# Mutations in a minibinder against a cyanobacterial PilT domain-containing protein

The target was a PilT domain-containing protein from Cyanophyceae.

Target sequence: MSLLKILSGFEGLAQMLTDYAERVTLVINLLIYVEISIGFHQVEELEAALPADFFRCGLLPYETAFLAGQRFLQYRRRAGVSLSPLSDFYLGAHAVIAEMPLLTRDVNRYRAYFPTVHLLTP

Starting binder sequence: MKTSEEVDAEIDRLMKEEGYSKGETLVILLLDPEWMESGSRLLNEVIRRARARRAKRKGKEAQ

Predicted structure:
Amino acid sequence: MSLLKILSGFEGLAQMLTDYAERVTLVINLLIYVEISIGFHQVEELEAALPADFFRCGLLPYETAFLAGQRFLQYRRRAGVSLSPLSDFYLGAHAVIAEMPLLTRDVNRYRAYFPTVHLLTP
Amino acid sequence: MKTSEEVDAEIDRLMKEEGYSKGETLVILLLDPEWMESGSRLLNEVIRRARARRAKRKGKEAQ
């Protein structure tokens, strides 16, 4: 675990998300919902942690899925062996189609295949 | 880590760009394995802080 990862732990992430939540609507989709659900025991608990005054649960249109598949194919052809799962490409494609900035800790993952997306980082 | 001022400046710049007129940001929180089960604590803390800051601003505006 790198020193940068330690310094960007829970407190740093909480502070940054709070700063964005005061200024913009935080959008999640089903893939992000799956990932955060692990920390909850019941769906009602999770839903209460995503109040509408700060969050919007966005739908994933089929257009997003098609773009994700196309970018994933380009990646597989370039890399030979996939180190990034298809779900990463789905997340990047959603940001493209919905014309939203993407708030992420992992800029390099998205920059190569979704260059038009504005990446917001810690 | 970005400061609150850096976040504000970045958002101000994006709002001037025509492509960010909705003020919506897709949030990808790729928690590493160490933090994956702490998602409830993270979200609850964020909401608590954001609401406290909102209440503080409304108190100042009422004065």
């Amino acid at each position: 675990m790198s020193l940068l990862k330690i310094l960007s732990g829970f407190e740093g992430l909480a502070q940054m998300l709070t700063d964005y939540a005061e200024r913009v609507t935080l959008v999640i989709n089903l893939l992000i919902y799956v990932e955060i659900s692990i920390g909850f025991h019941q769906v009602e608990e999770l839903e209460a942690a995503l109040p509408a005054d700060f969050f919007r649960c966005g739908l994933l249109p089929y257009e997003t899925a098609f773009l994700a598949g196309q970018r994933f194919l380009q990646y597989r052809r370039r890399a030979g062996v996939s180190l990034s799962p298809l779900s990463d490409f789905y997340l990047g494609a959603h940001a493209v189609i919905a014309e939203m900035p993407l708030l992420t800790r992992d800029v390099n993952r998205y920059r190569a295949y979704f260059p038009t997306v504005h990446l917001l980082t810690p | 880590m970005k400061t609150s001022e850096e976040v504000d400046a970045e958002i101000d710049r994006l709002m001037k760009e025509e492509g960010y007129s909705k003020g919506e940001t897709l949030v990808i929180l790729l928690l590493d394995p160490e933090w994956m089960e702490s998602g409830s604590r993270l979200l609850n803390e964020v909401i608590r802080r954001a609401r406290a800051r909102r209440a503080k601003r409304k108190g100042k505006e009422a004065q």

All structures and binding outcomes here came from computed predictions of the interface, and none was measured.

(1) The starting binder, the first baseline, was mutated E to D at position 24, R to I at position 53 and R to H at position 54. Loop residue E24 had formed a salt bridge with target R56. In helix 3, R53 had paired with target D19 and E22, and R54 with target D53. The variant showed much poorer predicted binding. It could not be placed reliably on the target, possibly because three charge pairs were disturbed at once.

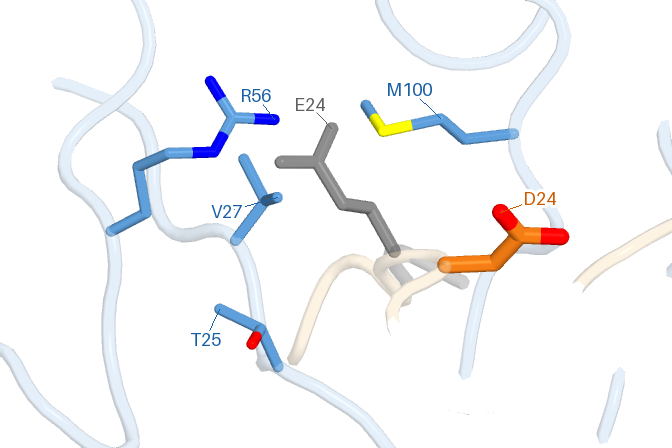
E to D at position 24 near target V27 and R56, with the old side chain gray, the new one orange and target residues blue. In every panel, a dashed line is a polar contact in that particular model; the discussion ignores those that don't recur across predictions.

(2) Helix 3 was mutated E to A at position 45 and R to K at position 53. E45 had touched target F10, and R53 had lain against target T18 and E22. Predicted engagement with the target faded sharply. Again, no dependable complex emerged. Lysine retained the charge but may have lacked arginine's reach, although the mutation at 45 could also have been responsible.

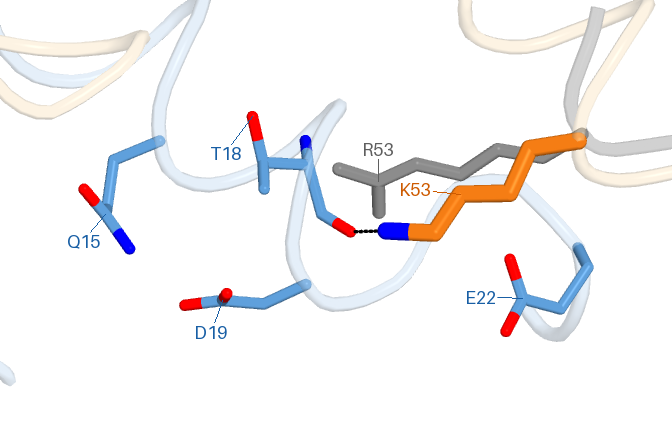
R to K at position 53, with target T18, D19 and E22.

(3) The mutations were S to K at position 40 and R to L at position 53. S40, in helix 3, had rested on target F40, and R53 had bridged target D19 and E22. With both included, the binder was expected to underperform the baseline. K40 gained a hydrogen bond to the target G39 backbone, but L53 merely touched target E22, and the binder shifted. The lost salt bridges were a plausible cause.

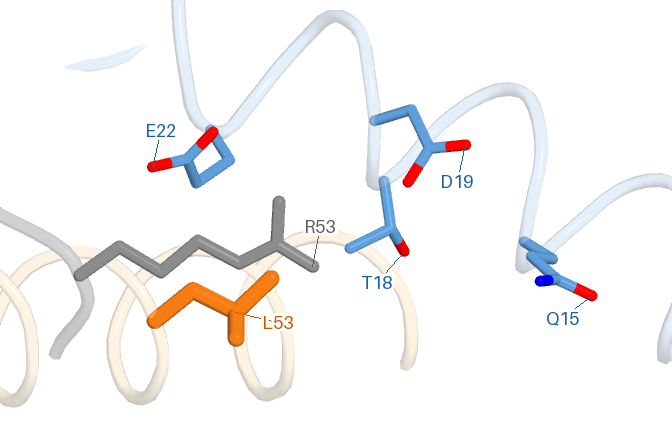
R to L at position 53, with target T18, D19 and E22.

(4) The mutations were I to R at position 11, in helix 1, and R to I at position 41, in helix 3. I11 had nestled against target Y20, R23 and V24, and R41 against target F10. The prediction for this pair was weaker binding. I41 met target L3 and I6, while R11 made no lasting contact. A positive charge probably suited this partly hydrophobic site beside target R23 poorly.

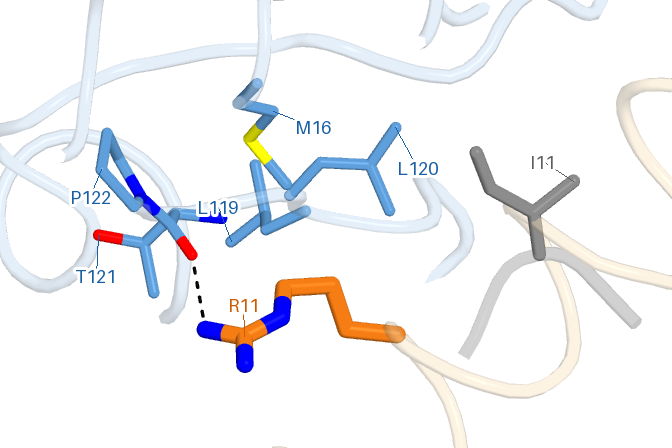
I to R at position 11, with target M16, L120 and P122 and the old binder superposed on the new pose.

(5) The mutations were Y to I at position 20 and A to K at position 50. Loop residue Y20 had covered target V24 and P101, and A50 in helix 3 had faced target F54. In the model, these mutations appeared to compromise binding. I20 only grazed target P101. K50 paired with target E22, but neighbouring R51 lost its contacts with target D53 and F54. Either the missing ring or crowding by lysine could have been costly.

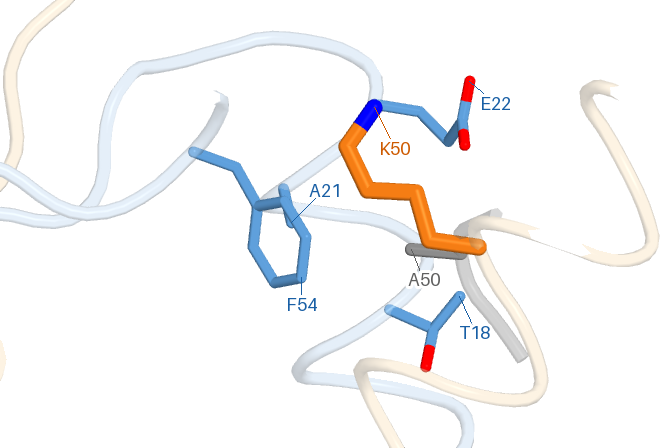
A to K at position 50, with target A21, E22 and F54.

(6) Two loop residues were mutated, Y to F at position 20 and L to A at position 30. Y20 had contacted target V24 and P101, whereas L30 had no stable partner. The variant showed better predicted binding and became the baseline. F20 kept both contacts, A30 made none, and binder R54 gained a hydrogen bond to the target A21 backbone. The ring apparently sufficed without its hydroxyl, but the source of the gain was unclear.

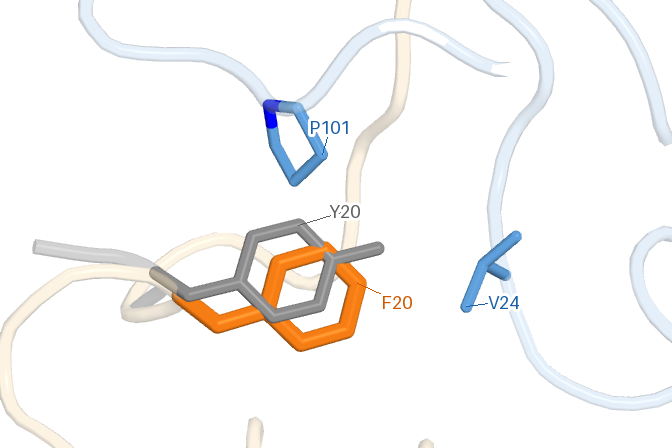
Y to F at position 20, with target V24 and P101.

(7) The mutations were V to T at position 7 and L to F at position 31. V7, in helix 1, had touched target D19 and Y20, while loop residue L31 had no consistent contact. Modelled engagement with the target faded. T7 retained its neighbours and F31 reached target I36, but binder K2 lost a hydrogen bond to target Y20. A hydroxyl at 7 may have unsettled the packing there.

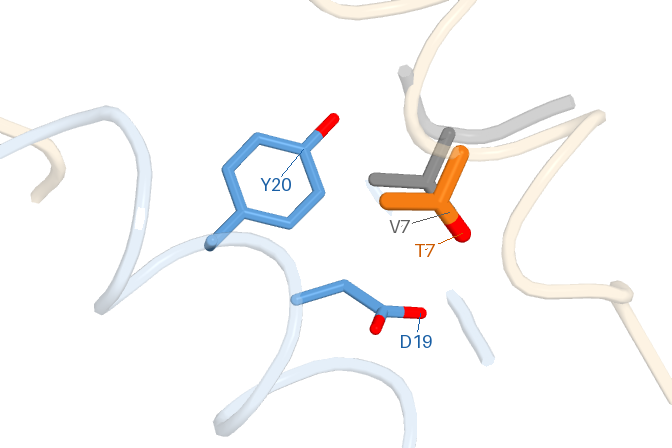
V to T at position 7, with target D19 and Y20.

(8) Helix 3 was mutated S to Y at position 40 and R to L at position 54. S40 had touched target F40, and R54 had hydrogen-bonded to the backbone of target A21, E22 and D53. With these included, the binder was predicted to fall far short of the baseline. Y40 added a contact with target E45. L54 still lay against target E22 and F54, but its side chain could not donate hydrogen bonds, a likely cost.

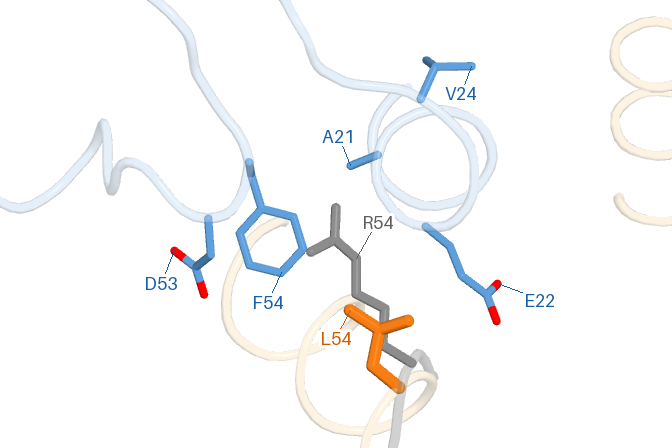
R to L at position 54, with target A21, E22, D53 and F54.

(9) The mutations were S to N at position 4, L to V at position 26 and L to Y at position 29. S4, in helix 1, had hydrogen-bonded to target D19. In the strand, L26 had filled a pocket including target V27, H94, A95, M100 and L102, and L29 had touched target L17 and I36. The computed verdict was much worse binding. N4 bonded to target R23 instead, and Y29 kept only target L17. V26 retained just target M100 and lost its backbone pairing, suggesting a loosened strand.

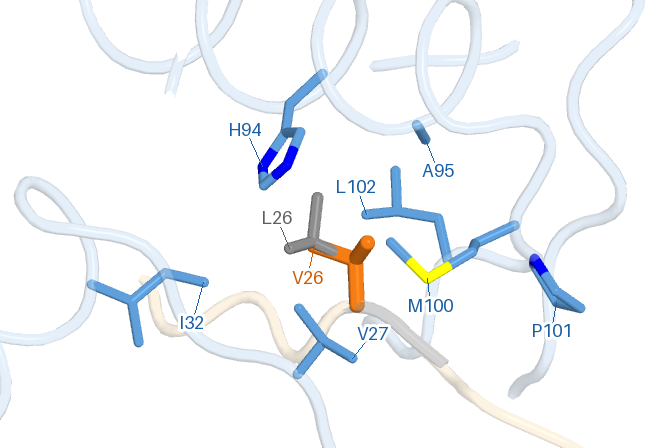
L to V at position 26, with target V27, H94, M100 and L102.

(10) The mutations were I to T at position 28 and R to M at position 53. Strand residue I28 had contacted target I32, L91, L102 and Y110, and R53 had paired with target D19. The pair appeared to compromise predicted binding. T28 hydrogen-bonded to target T104 but lost the three aliphatic partners, and M53 formed no salt bridge. The new bond probably could not repay these losses.

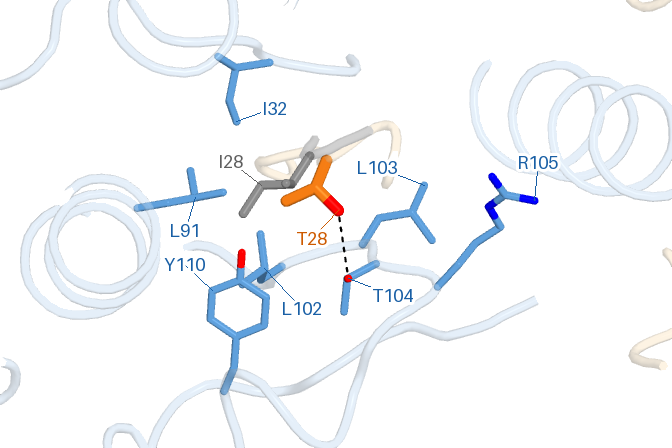
I to T at position 28, with target L91, L102, T104 and Y110.

(11) The mutations were G to T at position 23 and R to N at position 53. Loop residue G23 had made a backbone bond with target T25, and R53 had contacted target T18, D19 and E22. The variant showed far poorer predicted binding. T23 kept its bond, but N53 reached only target E22, and binder D12 lost its salt bridge to target R23. Short, neutral asparagine likely fitted the acidic patch poorly.

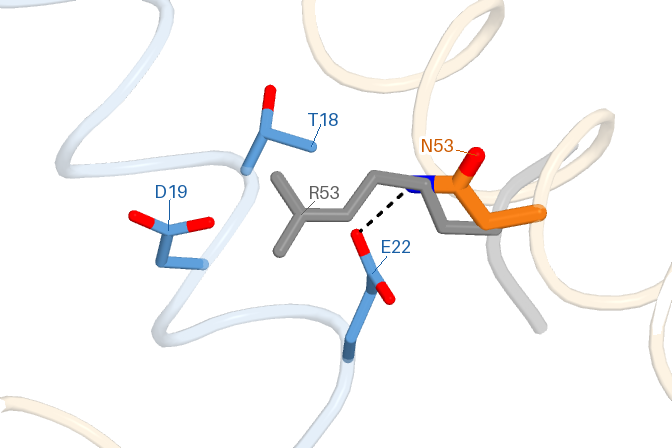
R to N at position 53, with target T18, D19 and E22.

(12) The mutations were S to K at position 4, L to K at position 31 and E to V at position 45. S4 had bonded to target D19, while neither L31 nor E45 held a steady contact in this baseline. Predicted engagement intensified, and all three were carried forward. K4 touched target D19 and formed a salt bridge with target E22. K31 brushed target E35, and V45 brushed target F10 and A14. Better charge matching may have helped, though no mutation was tested alone.

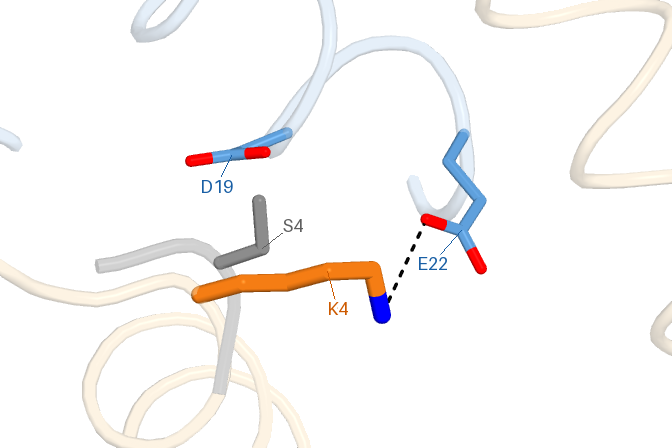
S to K at position 4, with target D19 and E22.

(13) The mutations were K to R at position 4, F to V at position 20 and R to M at position 57. K4 and helix 3 residue R57 had both paired with target E22, and F20 had covered target V24 and P101. With all three included, the binder was expected to trail the baseline badly. R4 preserved its contacts, but V20 lost target V24 and M57 lost the salt bridge, making these two the likelier causes.

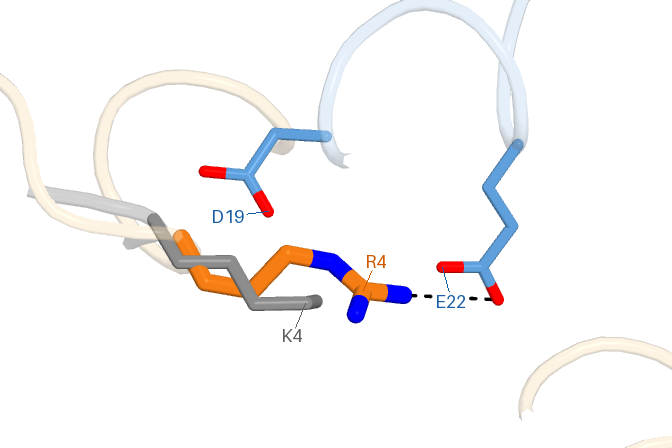
K to R at position 4, with target D19 and E22.

(14) The mutations were L to V at position 14 and G to D at position 23. L14, in helix 1, had touched target H118, and G23 had bonded to the target T25 backbone. The prediction was essentially no difference, and the baseline was kept. V14 contacted target P101 and H118, while D23 had no persistent partner. Either both changes were tolerated or their effects cancelled.

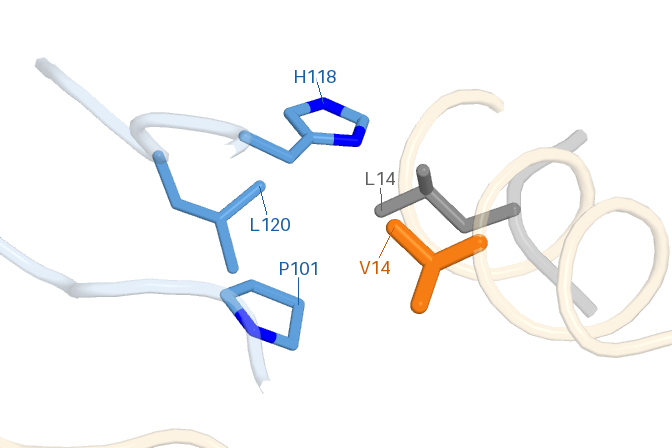
L to V at position 14, with target P101 and H118.

(15) The mutations were V to L at position 27 and L to H at position 42. Strand residue V27 had touched target L26 and L103, and L42 in helix 3 had contacted target F10, L13, A14 and L17. These appeared to weaken modelled binding. L27 kept its backbone pairing but lost target L26, and H42 retained only target F10. Polar histidine was probably ill suited to that hydrophobic patch.

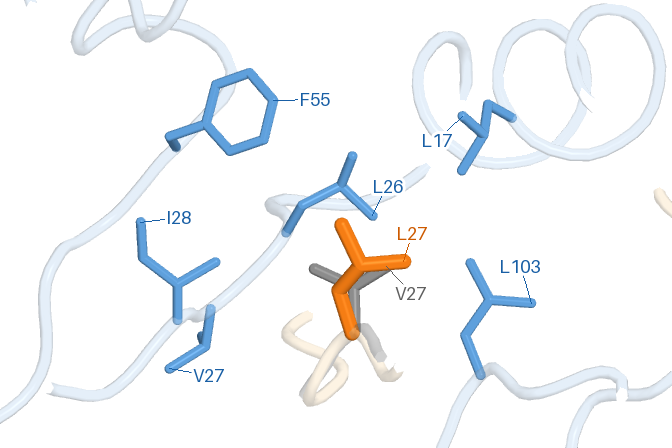
V to L at position 27, with target L26, V27 and L103.

(16) The mutations were T to Y at position 25 and L to I at position 43. Strand residue T25 had hydrogen-bonded to the backbone of target T25, V27, P101 and L103, and L43 in helix 3 had touched target A49. The variant showed better predicted binding and became the baseline. Y25 lay on target V24 and P101, and I43 reached target I36, L50 and F55. The strand also slid by about two residues, so that binder I28 occupied the pocket formerly filled by L26. Either the new register or the fuller packing at 43 could explain the gain.

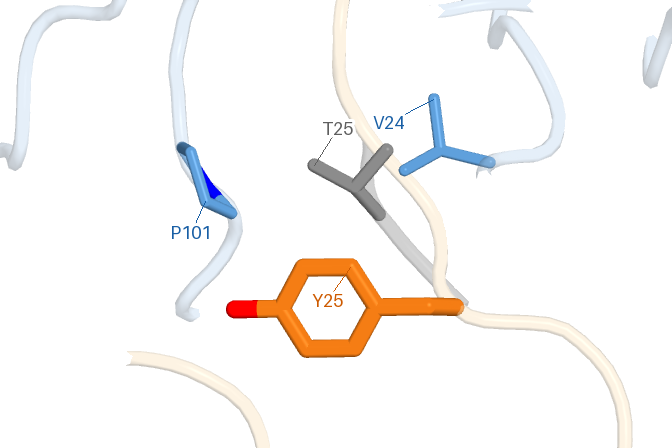
T to Y at position 25, with target V24 and P101 and the old binder superposed on the new pose.

(17) The mutations were D to N at position 8, E to Q at position 24 and V to A at position 27. D8, in helix 1, had paired with target R23, and E24 with target R56. V27 now contacted target V24, P101, L103 and L120. Predicted engagement dropped steeply. Both salt bridges disappeared, and A27 kept only backbone bonds, suggesting that strand pairing could not substitute for charge and side-chain packing.

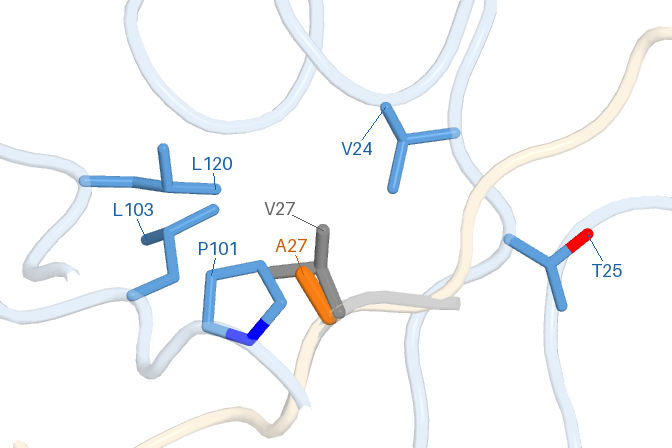
V to A at position 27, with target V24, P101, L103 and L120.

(18) The mutations were E to R at position 10 and L to P at position 42. E10, in helix 1, had hydrogen-bonded to target Y20 and H118, and L42 had covered the patch from target F10 to L17. With both included, the binder was predicted to underperform the baseline greatly. R10 lost the bond to target Y20, and P42 touched only target F10. Proline gave up hydrophobic packing, as histidine had, and may also have distorted helix 3.

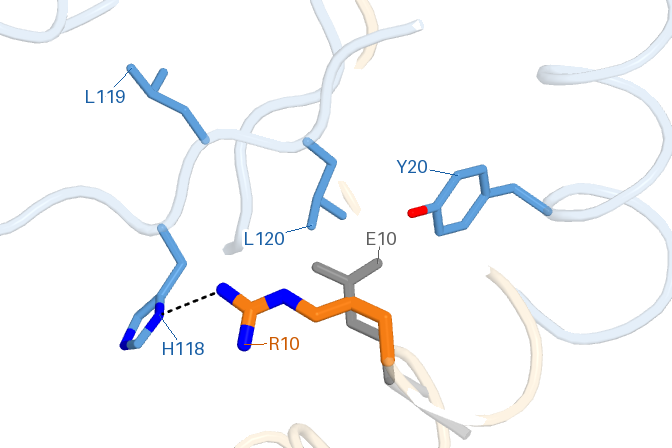
E to R at position 10, with target Y20, H118 and L120.

(19) The mutations were L to Q at position 14 and I to L at position 47. L14 had touched target H118, and I47 in helix 3 had contacted target P51, F54 and F55. The computed verdict was worse binding. Q14 gained a hydrogen bond to target H118, L47 exchanged target F55 for A49, and binder V27 lost its backbone bond to target T25. Altered branching at 47 or polarity at 14 may have disturbed the fit.

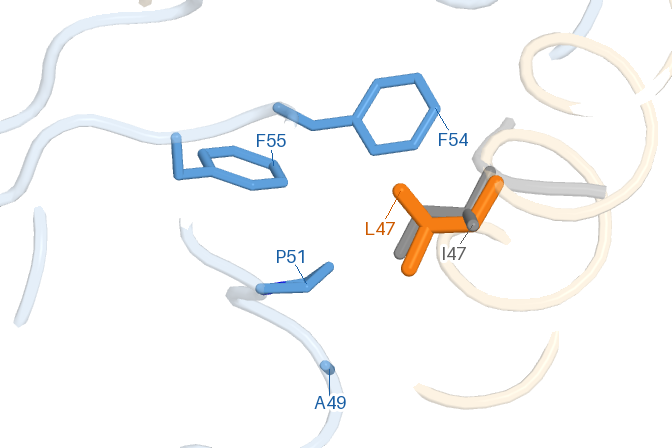
I to L at position 47, with target A49, P51, F54 and F55.

The best design was variant 16, which combined the mutations of variants 6, 12 and 16. It was predicted to bind far better than the starting binder, with a confidently modelled interface.

Final binder sequence: MKTKEEVDAEIDRLMKEEGFSKGEYLVILAKDPEWMESGSRLINVVIRRARARRAKRKGKEAQ

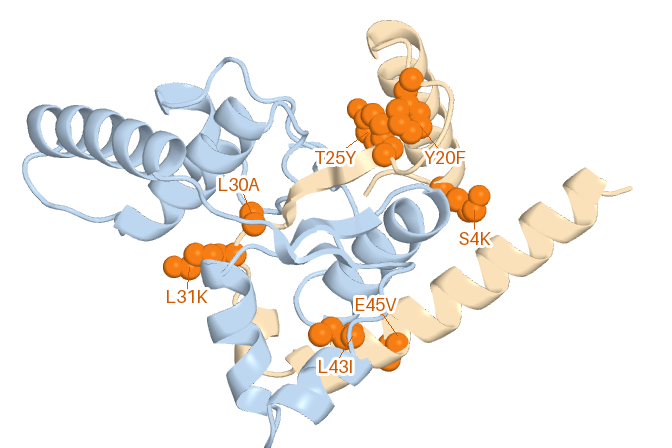
The final complex, with the target pale blue, the binder pale orange and side chains differing from the start as orange spheres.

Because mutations always came in groups, preferences at single positions remained inferences. The predictions favored a binder strand paired with the backbone of target T25, V27, P101 and L103. Binder V27 and I28 supplied its hydrophobic packing, the latter against target H94, A95, M100 and L102. Aromatic residues were favored at binder positions 20 and 25. In helix 3, the preference was for branched hydrophobic residues, with L42 on target F10, L13, A14 and L17, and I43 and I47 beside target F55. Helix 1 likewise appeared to need nonpolar V7 and I11 against target Y20.

Around these patches, the predictions favored complementary charges. Binder K4, R53 and R57 faced target D19 or E22, K31 faced target E35, D8 and D12 faced target R23, and E24 faced target R56. Binder R54 anchored helix 3 to the target backbone. The changes to avoid were replacing R53, even with lysine, replacing R54 or E24, shrinking the strand's hydrophobic side chains, and putting a polar residue or proline at position 42.